Student: A phenylalanine sits among the charged side chains of a helical patch on our target, a phage major capsid protein from Lachnospiraceae. What does a nanobody need to bind there?

The target sequence is: MSTVLELMEKRKKAWETAKAFLDSRRGSDGLISAEDNATYERMEADVVALGKEIERLQRQAAIDAELTKATSEPIKDKPGMKPGDNAHVW

The starting nanobody is: EVKLVESGGGLVQPGGSLRLSCAASGSISEFYFLGWYRQTPGKQRDLVADINIAGSTNYGDSVKGRFTISRDNTKNTVYLQMNSLKPEDTAVYYCYGLDFNGREYWGQGTQVTVSS

Predicted structure:
Amino acid sequence: MSTVLELMEKRKKAWETAKAFLDSRRGSDGLISAEDNATYERMEADVVALGKEIERLQRQAAIDAELTKATSEPIKDKPGMKPGDNAHVW
Amino acid sequence: EVKLVESGGGLVQPGGSLRLSCAASGSISEFYFLGWYRQTPGKQRDLVADINIAGSTNYGDSVKGRFTISRDNTKNTVYLQMNSLKPEDTAVYYCYGLDFNGREYWGQGTQVTVSS
């Protein structure tokens, strides 16, 4: 199981826990106390932080894939030139 | 039916250290948050520290840099290392847990007194 999959599972579990907490704490008016809201917000912050890390790892994997592909293909005049760039030497 | 049981409280001089332990009767892996709150008479319980399922820690402002929370899943125990203790740290310290169903659990409390 990859690190990304593990983080996705933790993020899902964090969100499910946050929702369960809110549901258990809502009063008949649909509101929660300030103390319960602070607890909820800590869980929500965890969900956001896990999401950011997942996105970072996904970007890293995409960059790694691009660099591996570029290494295995014929190299143009300069490393890193993109398709469609002018064939220009500075 | 999970129970949280604190130990390690006591009397200590200013500048001293204590280590609190909280043992769970079940598995601490069933908790989203595990941590510590403290309370002085007539005041609300204040967050001291907690640790979540990802190992991320959170500390109250007044204890940052002095207290360290940790967990040992094999011993079903969460620890609070308290260093550089001050008279303001005098309180009853409660172990706290929030499980994956959103239920909160509280220990019985252990007294920490910081006085010369």

Tutor: Every structure and outcome here is a computer prediction, with nothing measured. That phenylalanine is the target's Phe21, and its patch includes Met43, the basic Lys13, Arg25 and Arg42, and the acidic Asp46. We compare each nanobody mutant with the template, meaning the best design so far.

Student: The first mutant has glutamate in place of Tyr32, histidine in place of Asp50 and phenylalanine in place of Tyr96. Tyr32 rests against target Ala14, Thr17, Met43 and Asp46, hydrogen bonding to the last. Asp50 forms a salt bridge with target Arg42, and Tyr96 grazes target Thr39. True or false: these mutations favor binding.

Tutor: False; they are predicted to disfavor it greatly. No reliable pose emerges, and the blame can't be divided among the three.

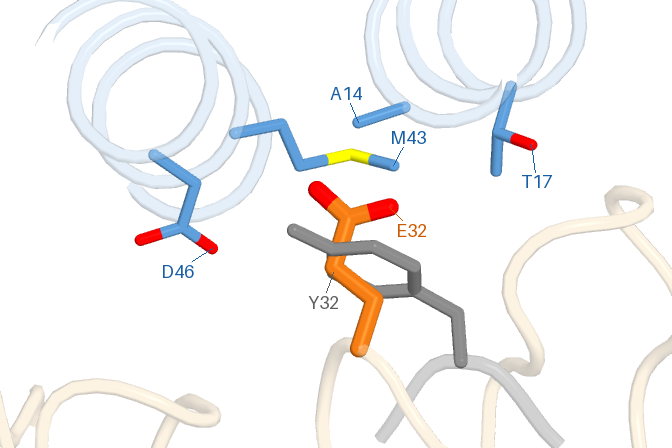
Glutamate (orange) in place of Tyr32 (gray), with target Ala14, Thr17, Met43 and Asp46 (blue). Each close-up shows one of several predicted models, with close polar atoms joined by dashes; the discussion ignores those that don't recur across predictions.

Student: Phe100, in the binder's CDR3 loop, leans on target Lys13. Is glutamine in place of Phe100 better, worse or the same?

Tutor: Worse, by prediction, and the pose is uncertain. The ring probably covers the lysine's hydrocarbon stem better than a polar amide can.

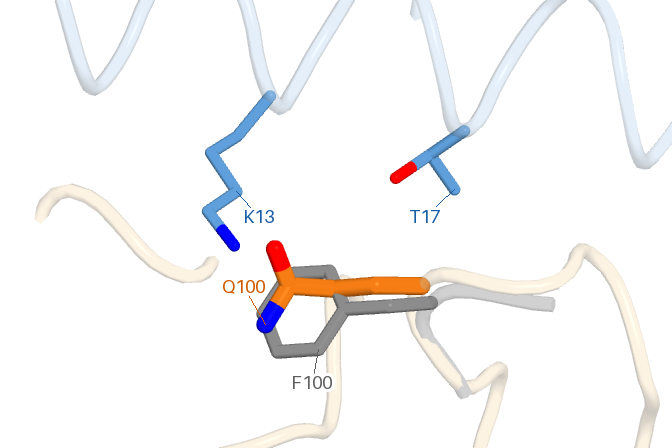
Glutamine in place of Phe100, with target Lys13 and Thr17.

Student: What does arginine in place of Phe100, against that same lysine, do to the strength of the complex?

Tutor: It weakens the modelled complex sharply. There is no dependable structure, but a positive charge beside target Lys13 may add repulsion to the loss of the ring.

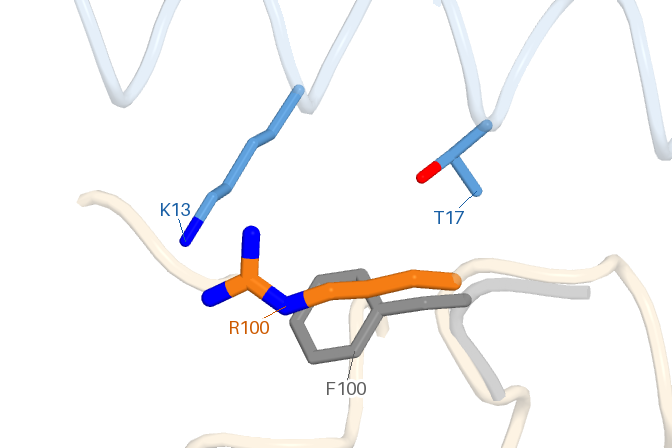
Arginine in place of Phe100, with target Lys13 and Thr17.

Student: Leu98 in CDR3 nestles against target Phe21 and Met43. True or false: histidine in place of Leu98 favors binding.

Tutor: False; predicted binding falls steeply, with no settled pose. A polar ring likely suits those greasy neighbors poorly.

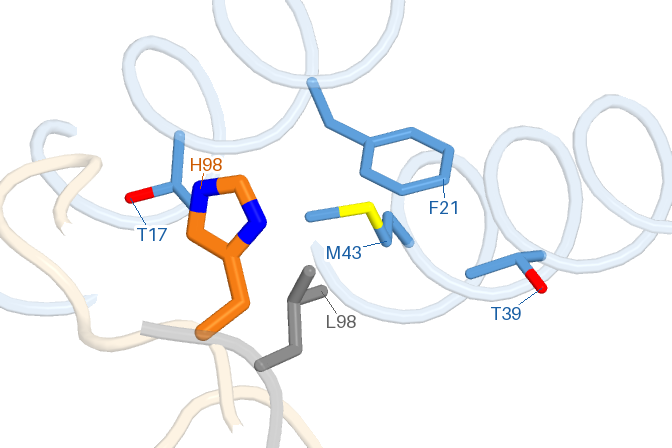
Histidine in place of Leu98, with target Thr17, Phe21, Thr39 and Met43.

Student: Back at the contact with target Lys13, how does tyrosine in place of Phe100 compare with the template?

Tutor: It is predicted to be worse. Tyrosine still meets that lysine, and binder Glu104 gains packing against target Arg25, so the contacts don't explain the loss.

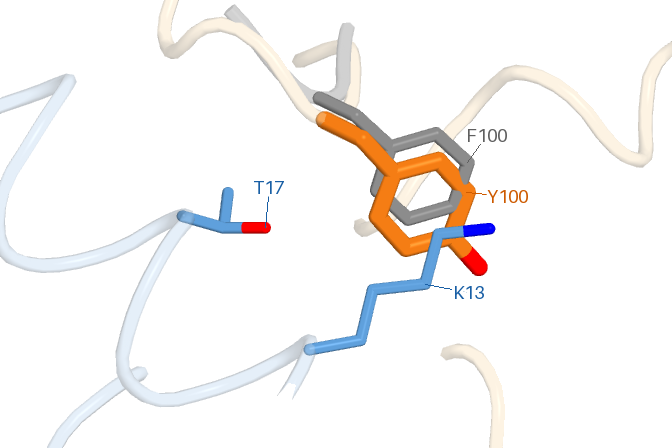
Tyrosine in place of Phe100, with target Lys13 and Thr17.

Student: Phe33 in CDR1 lies against target Arg42 and Met43. What does glutamate in place of Phe33 do to the complex?

Tutor: It weakens predicted binding and leaves the pose unresolved. An acid might pair with the arginine, but presumably can't replace a ring against methionine.

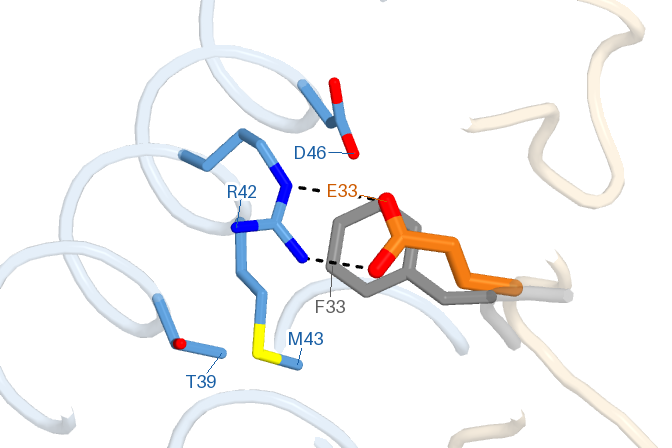
Glutamate in place of Phe33, with target Thr39, Arg42, Met43 and Asp46.

Student: Take tyrosine in place of Phe33 and arginine in place of Phe100, at the contacts we've discussed, plus threonine in place of Asn101, which skims target Ala20. True or false: this favors binding.

Tutor: False; it is expected to disfavor binding, and no trustworthy pose results. The loss is smaller than with binder Arg100 alone, for reasons that are unclear.

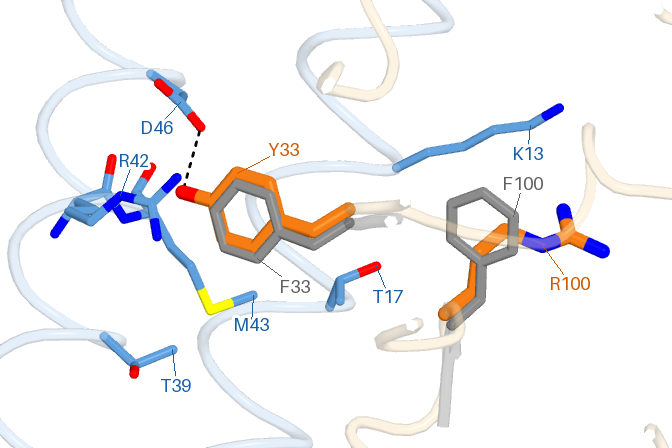
Tyrosine in place of Phe33 and arginine in place of Phe100, with target Lys13, Thr17, Thr39, Arg42, Met43 and Asp46.

Student: Binder Tyr32 touches target Ala14, Thr17, Met43 and Asp46. Is valine in place of Tyr32 better, worse or the same?

Tutor: Far worse in the prediction, with no convincing placement. Valine is probably too short to fill that space, and it has no hydroxyl to offer the aspartate.

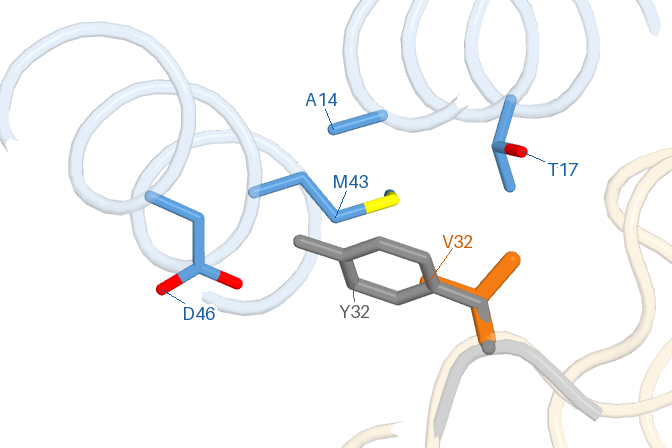
Valine in place of Tyr32, laid onto the template's pose, with target Ala14, Thr17, Met43 and Asp46.

Student: Binder Asn101 only brushes target Ala20. What does tyrosine in place of Asn101 do to binding?

Tutor: It weakens computed binding. The ring also just brushes the alanine, while binder Glu104 loses its packing against target Phe21. The added bulk may unsettle the loop.

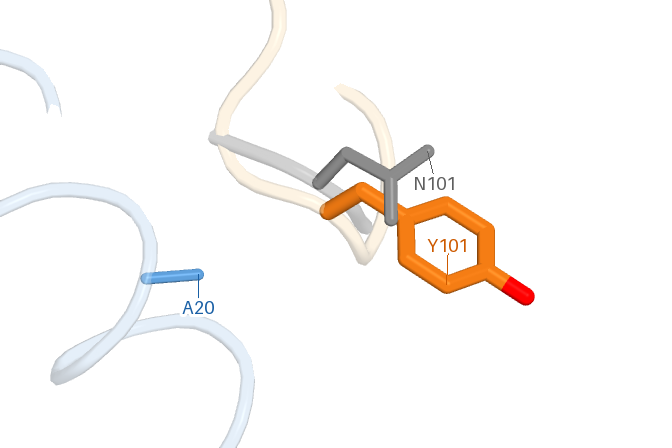
Tyrosine in place of Asn101, with target Ala20.

Student: Now consider arginine in place of Asn52, tyrosine in place of Ile53 and glutamine in place of Asp99. Asn52 in CDR2 hydrogen bonds to target Asp46, Ile53 grazes target Lys10 and Lys13, and Asp99 grazes target Thr17. True or false: these favor binding.

Tutor: False; predicted binding drops and the pose is doubtful. Losing the hydrogen bond could matter, but no mutation is isolated here.

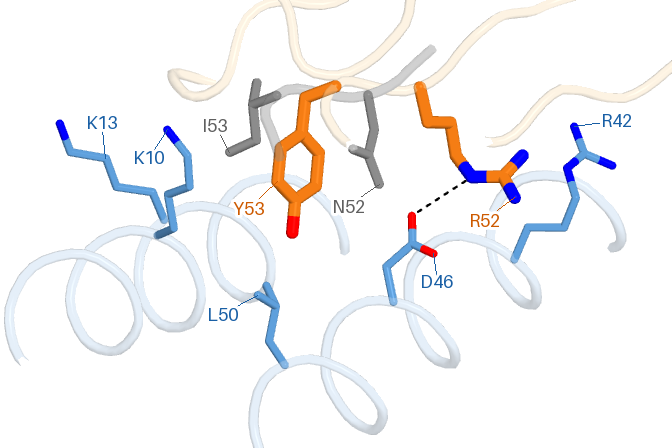
Arginine in place of Asn52 and tyrosine in place of Ile53, with target Lys10, Lys13, Arg42, Asp46 and Leu50.

Student: Glu104 in CDR3 touches target Phe21 and forms a salt bridge with target Arg25, near target Asp36. Is aspartate in place of Glu104 better, worse or the same?

Tutor: Better, by prediction, so this mutant becomes the template. The shorter acid gives up Phe21 but keeps the salt bridge and no longer sits near Asp36, probably easing repulsion. Binder Gly102 gains a backbone hydrogen bond to target Arg25, while binder Ile53 and Phe100 settle against target Lys13 and Thr17, respectively.

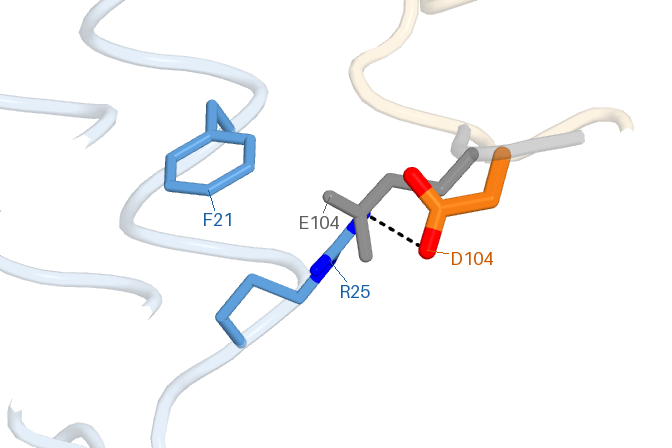
Aspartate in place of Glu104, with target Phe21 and Arg25.

Student: What does phenylalanine in place of Leu98, beside target Phe21, do to the complex?

Tutor: It greatly weakens the modelled complex, leaving no clear pose. Since histidine also fares badly, this spot seems to need leucine's size and shape as well as its greasiness.

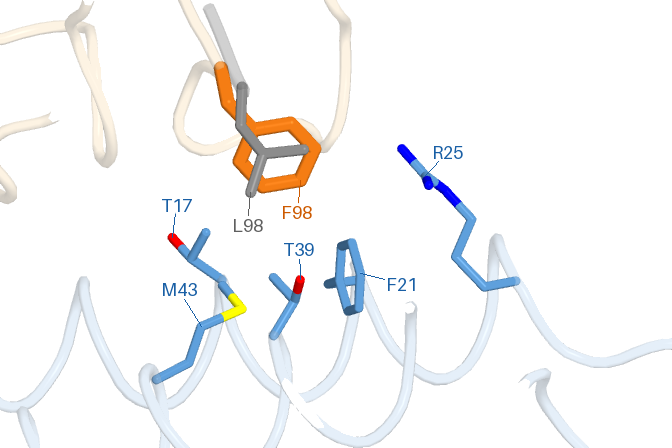
Phenylalanine in place of Leu98, with target Thr17, Phe21, Arg25, Thr39 and Met43.

Student: Next are arginine in place of Phe33, valine in place of Asp50 and leucine in place of Phe100. Phe33 now contacts target Thr39, Arg42 and Met43, Asp50 pairs with that arginine, and Phe100 covers target Lys13 and Thr17. True or false: these favor binding.

Tutor: False; they are predicted to disfavor it heavily, and no credible pose appears. Removing an acid and adding a base near target Arg42 may repel it, though the individual effects are unknown.

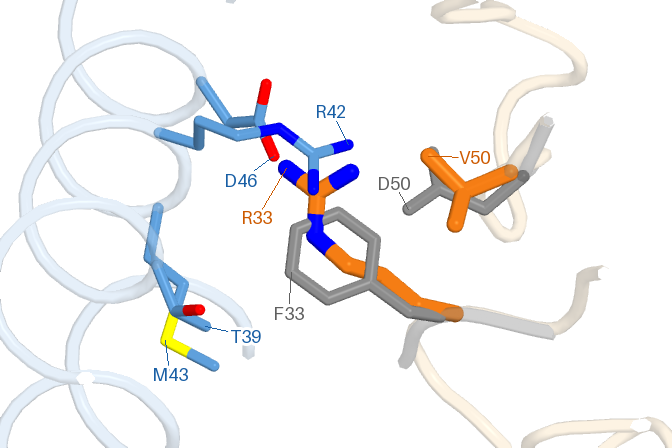
Arginine in place of Phe33 and valine in place of Asp50, laid onto the template's pose, with target Thr39, Arg42, Met43 and Asp46.

Student: Asn58 in CDR2 also rests on target Arg42. Is tyrosine in place of Asn58 better, worse or the same?

Tutor: Better in the prediction, and it joins Asp104 in the template. The partner is still that arginine, but a broad ring likely offers its flat, charged group a better surface.

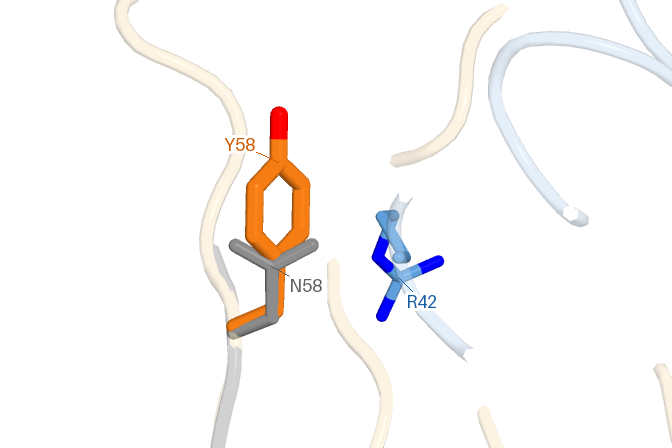
Tyrosine in place of Asn58, with target Arg42.

Student: And what does arginine in place of Tyr58, at that contact, do to binding?

Tutor: It weakens predicted binding severely. The side chain still lies against target Arg42, but now two positive charges sit together and presumably repel.

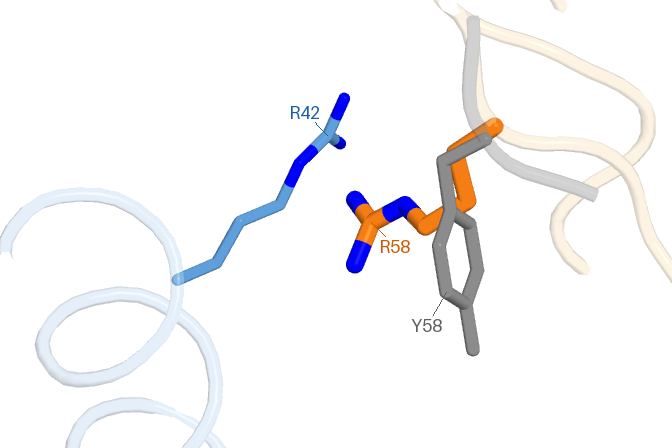
Arginine in place of Tyr58, with target Arg42.

Student: Consider phenylalanine in place of Ile53, arginine in place of Asn101 and alanine in place of Gly102. Ile53 now presses on target Lys10 and Lys13, Asn101 skims target Ala20, and Gly102's backbone bonds to target Arg25. True or false: these favor binding.

Tutor: True, as predicted, and all three enter the template. Binder Phe53 meets target Ala14 and Leu50, binder Ala102 trades the hydrogen bond for contact with target Ala20 and Phe21, and binder Arg101 still only skims Ala20. Binder Phe100 gains a backbone hydrogen bond to target Thr17. Added nonpolar packing is a plausible reason, but no single mutation can claim the credit.

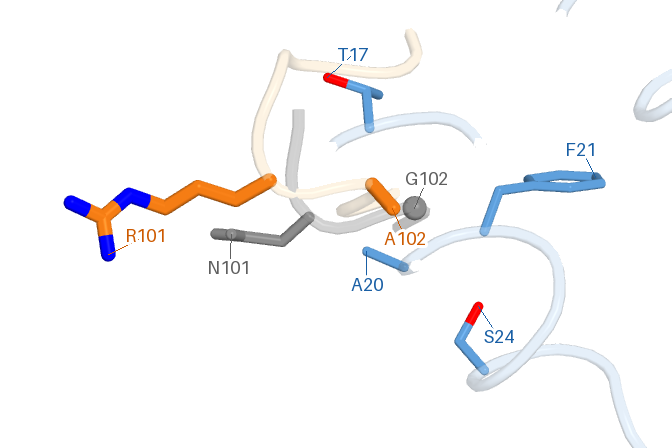
Alanine in place of Gly102 and arginine in place of Asn101, with target Thr17, Ala20, Phe21 and Ser24.

Student: Leu34 in CDR1 has no lasting contact with the target. Is isoleucine in place of Leu34 better, worse or the same?

Tutor: About the same by prediction, so the template keeps leucine. Isoleucine makes no consistent contact either, which probably explains it.

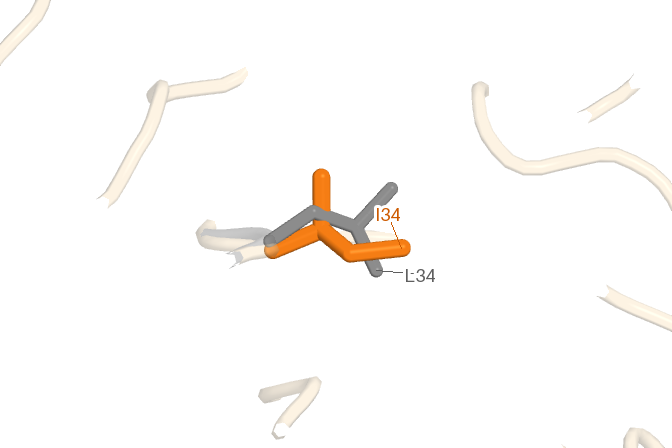
Isoleucine in place of Leu34, with no target residue near enough to draw.

Student: What does lysine in place of Arg101, at the fringe of target Ala20, do to the complex?

Tutor: Nothing notable is predicted, and arginine stays. Lysine keeps the charge and the glancing contact, so the target likely sees little difference.

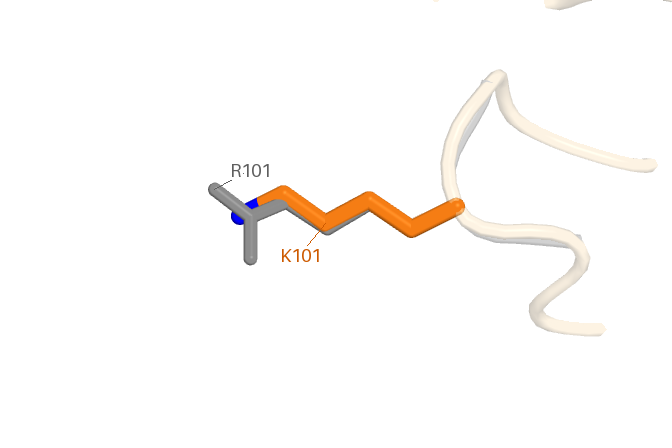
Lysine in place of Arg101, with no target residue near enough to draw.

Student: Binder Tyr32 still lies against target Ala14, Thr17 and Met43 and bonds to target Asp46. True or false: glutamate in place of Tyr32, on its own, favors binding.

Tutor: False; the predicted loss is large, with no reliable pose. As with valine, the ring and hydroxyl are gone, and a negative charge beside target Asp46 may also hurt.

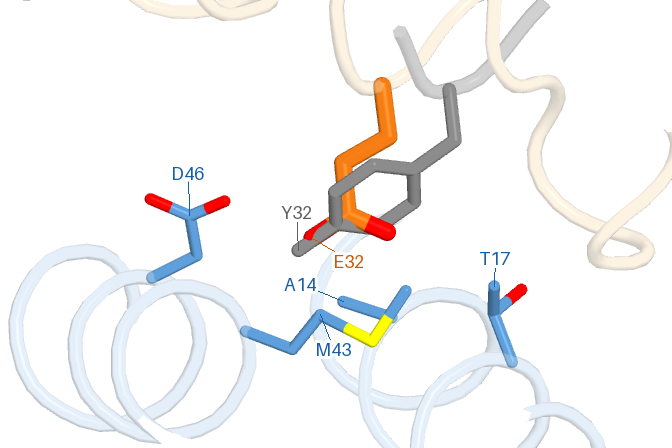
Glutamate in place of Tyr32, with target Ala14, Thr17, Met43 and Asp46.

Student: Which design comes out best overall?

Tutor: The template carrying Phe53, Tyr58, Arg101, Ala102 and Asp104. It is predicted to bind far better than the starting nanobody, with a confidently modelled interface.

Its sequence is: EVKLVESGGGLVQPGGSLRLSCAASGSISEFYFLGWYRQTPGKQRDLVADINFAGSTYYGDSVKGRFTISRDNTKNTVYLQMNSLKPEDTAVYYCYGLDFRARDYWGQGTQVTVSS

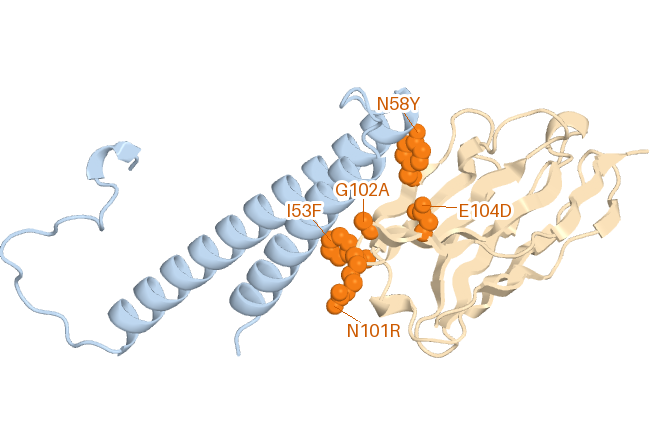
The whole final complex, with the target pale blue, the binder pale orange and side chains that differ from the start as orange spheres.

Student: So what does this target want from a binder?

Tutor: The predictions favor a closely fitted nonpolar center. That means binder Tyr32 against target Ala14, Thr17 and Met43 and bonded to Asp46, binder Phe33 against target Thr39, Arg42 and Met43, binder Leu98 against target Phe21, and binder Phe100 along target Lys13.

Around that center, they favor an acid for each target arginine: binder Asp50 for Arg42, with the ring of binder Tyr58 alongside, and the short binder Asp104 for Arg25. Binder Asn52 also bonds to target Asp46, though it and Asp50 are never mutated alone. Binder Phe53 and Ala102 extend the nonpolar contact, and are favored as a group with Arg101.

The predictions argue against positive charge facing target Lys13 or Arg42, acids replacing the binder's CDR1 rings, a small residue at binder position 32, and rings at position 98. Even an added hydroxyl on binder Phe100 carries a predicted cost.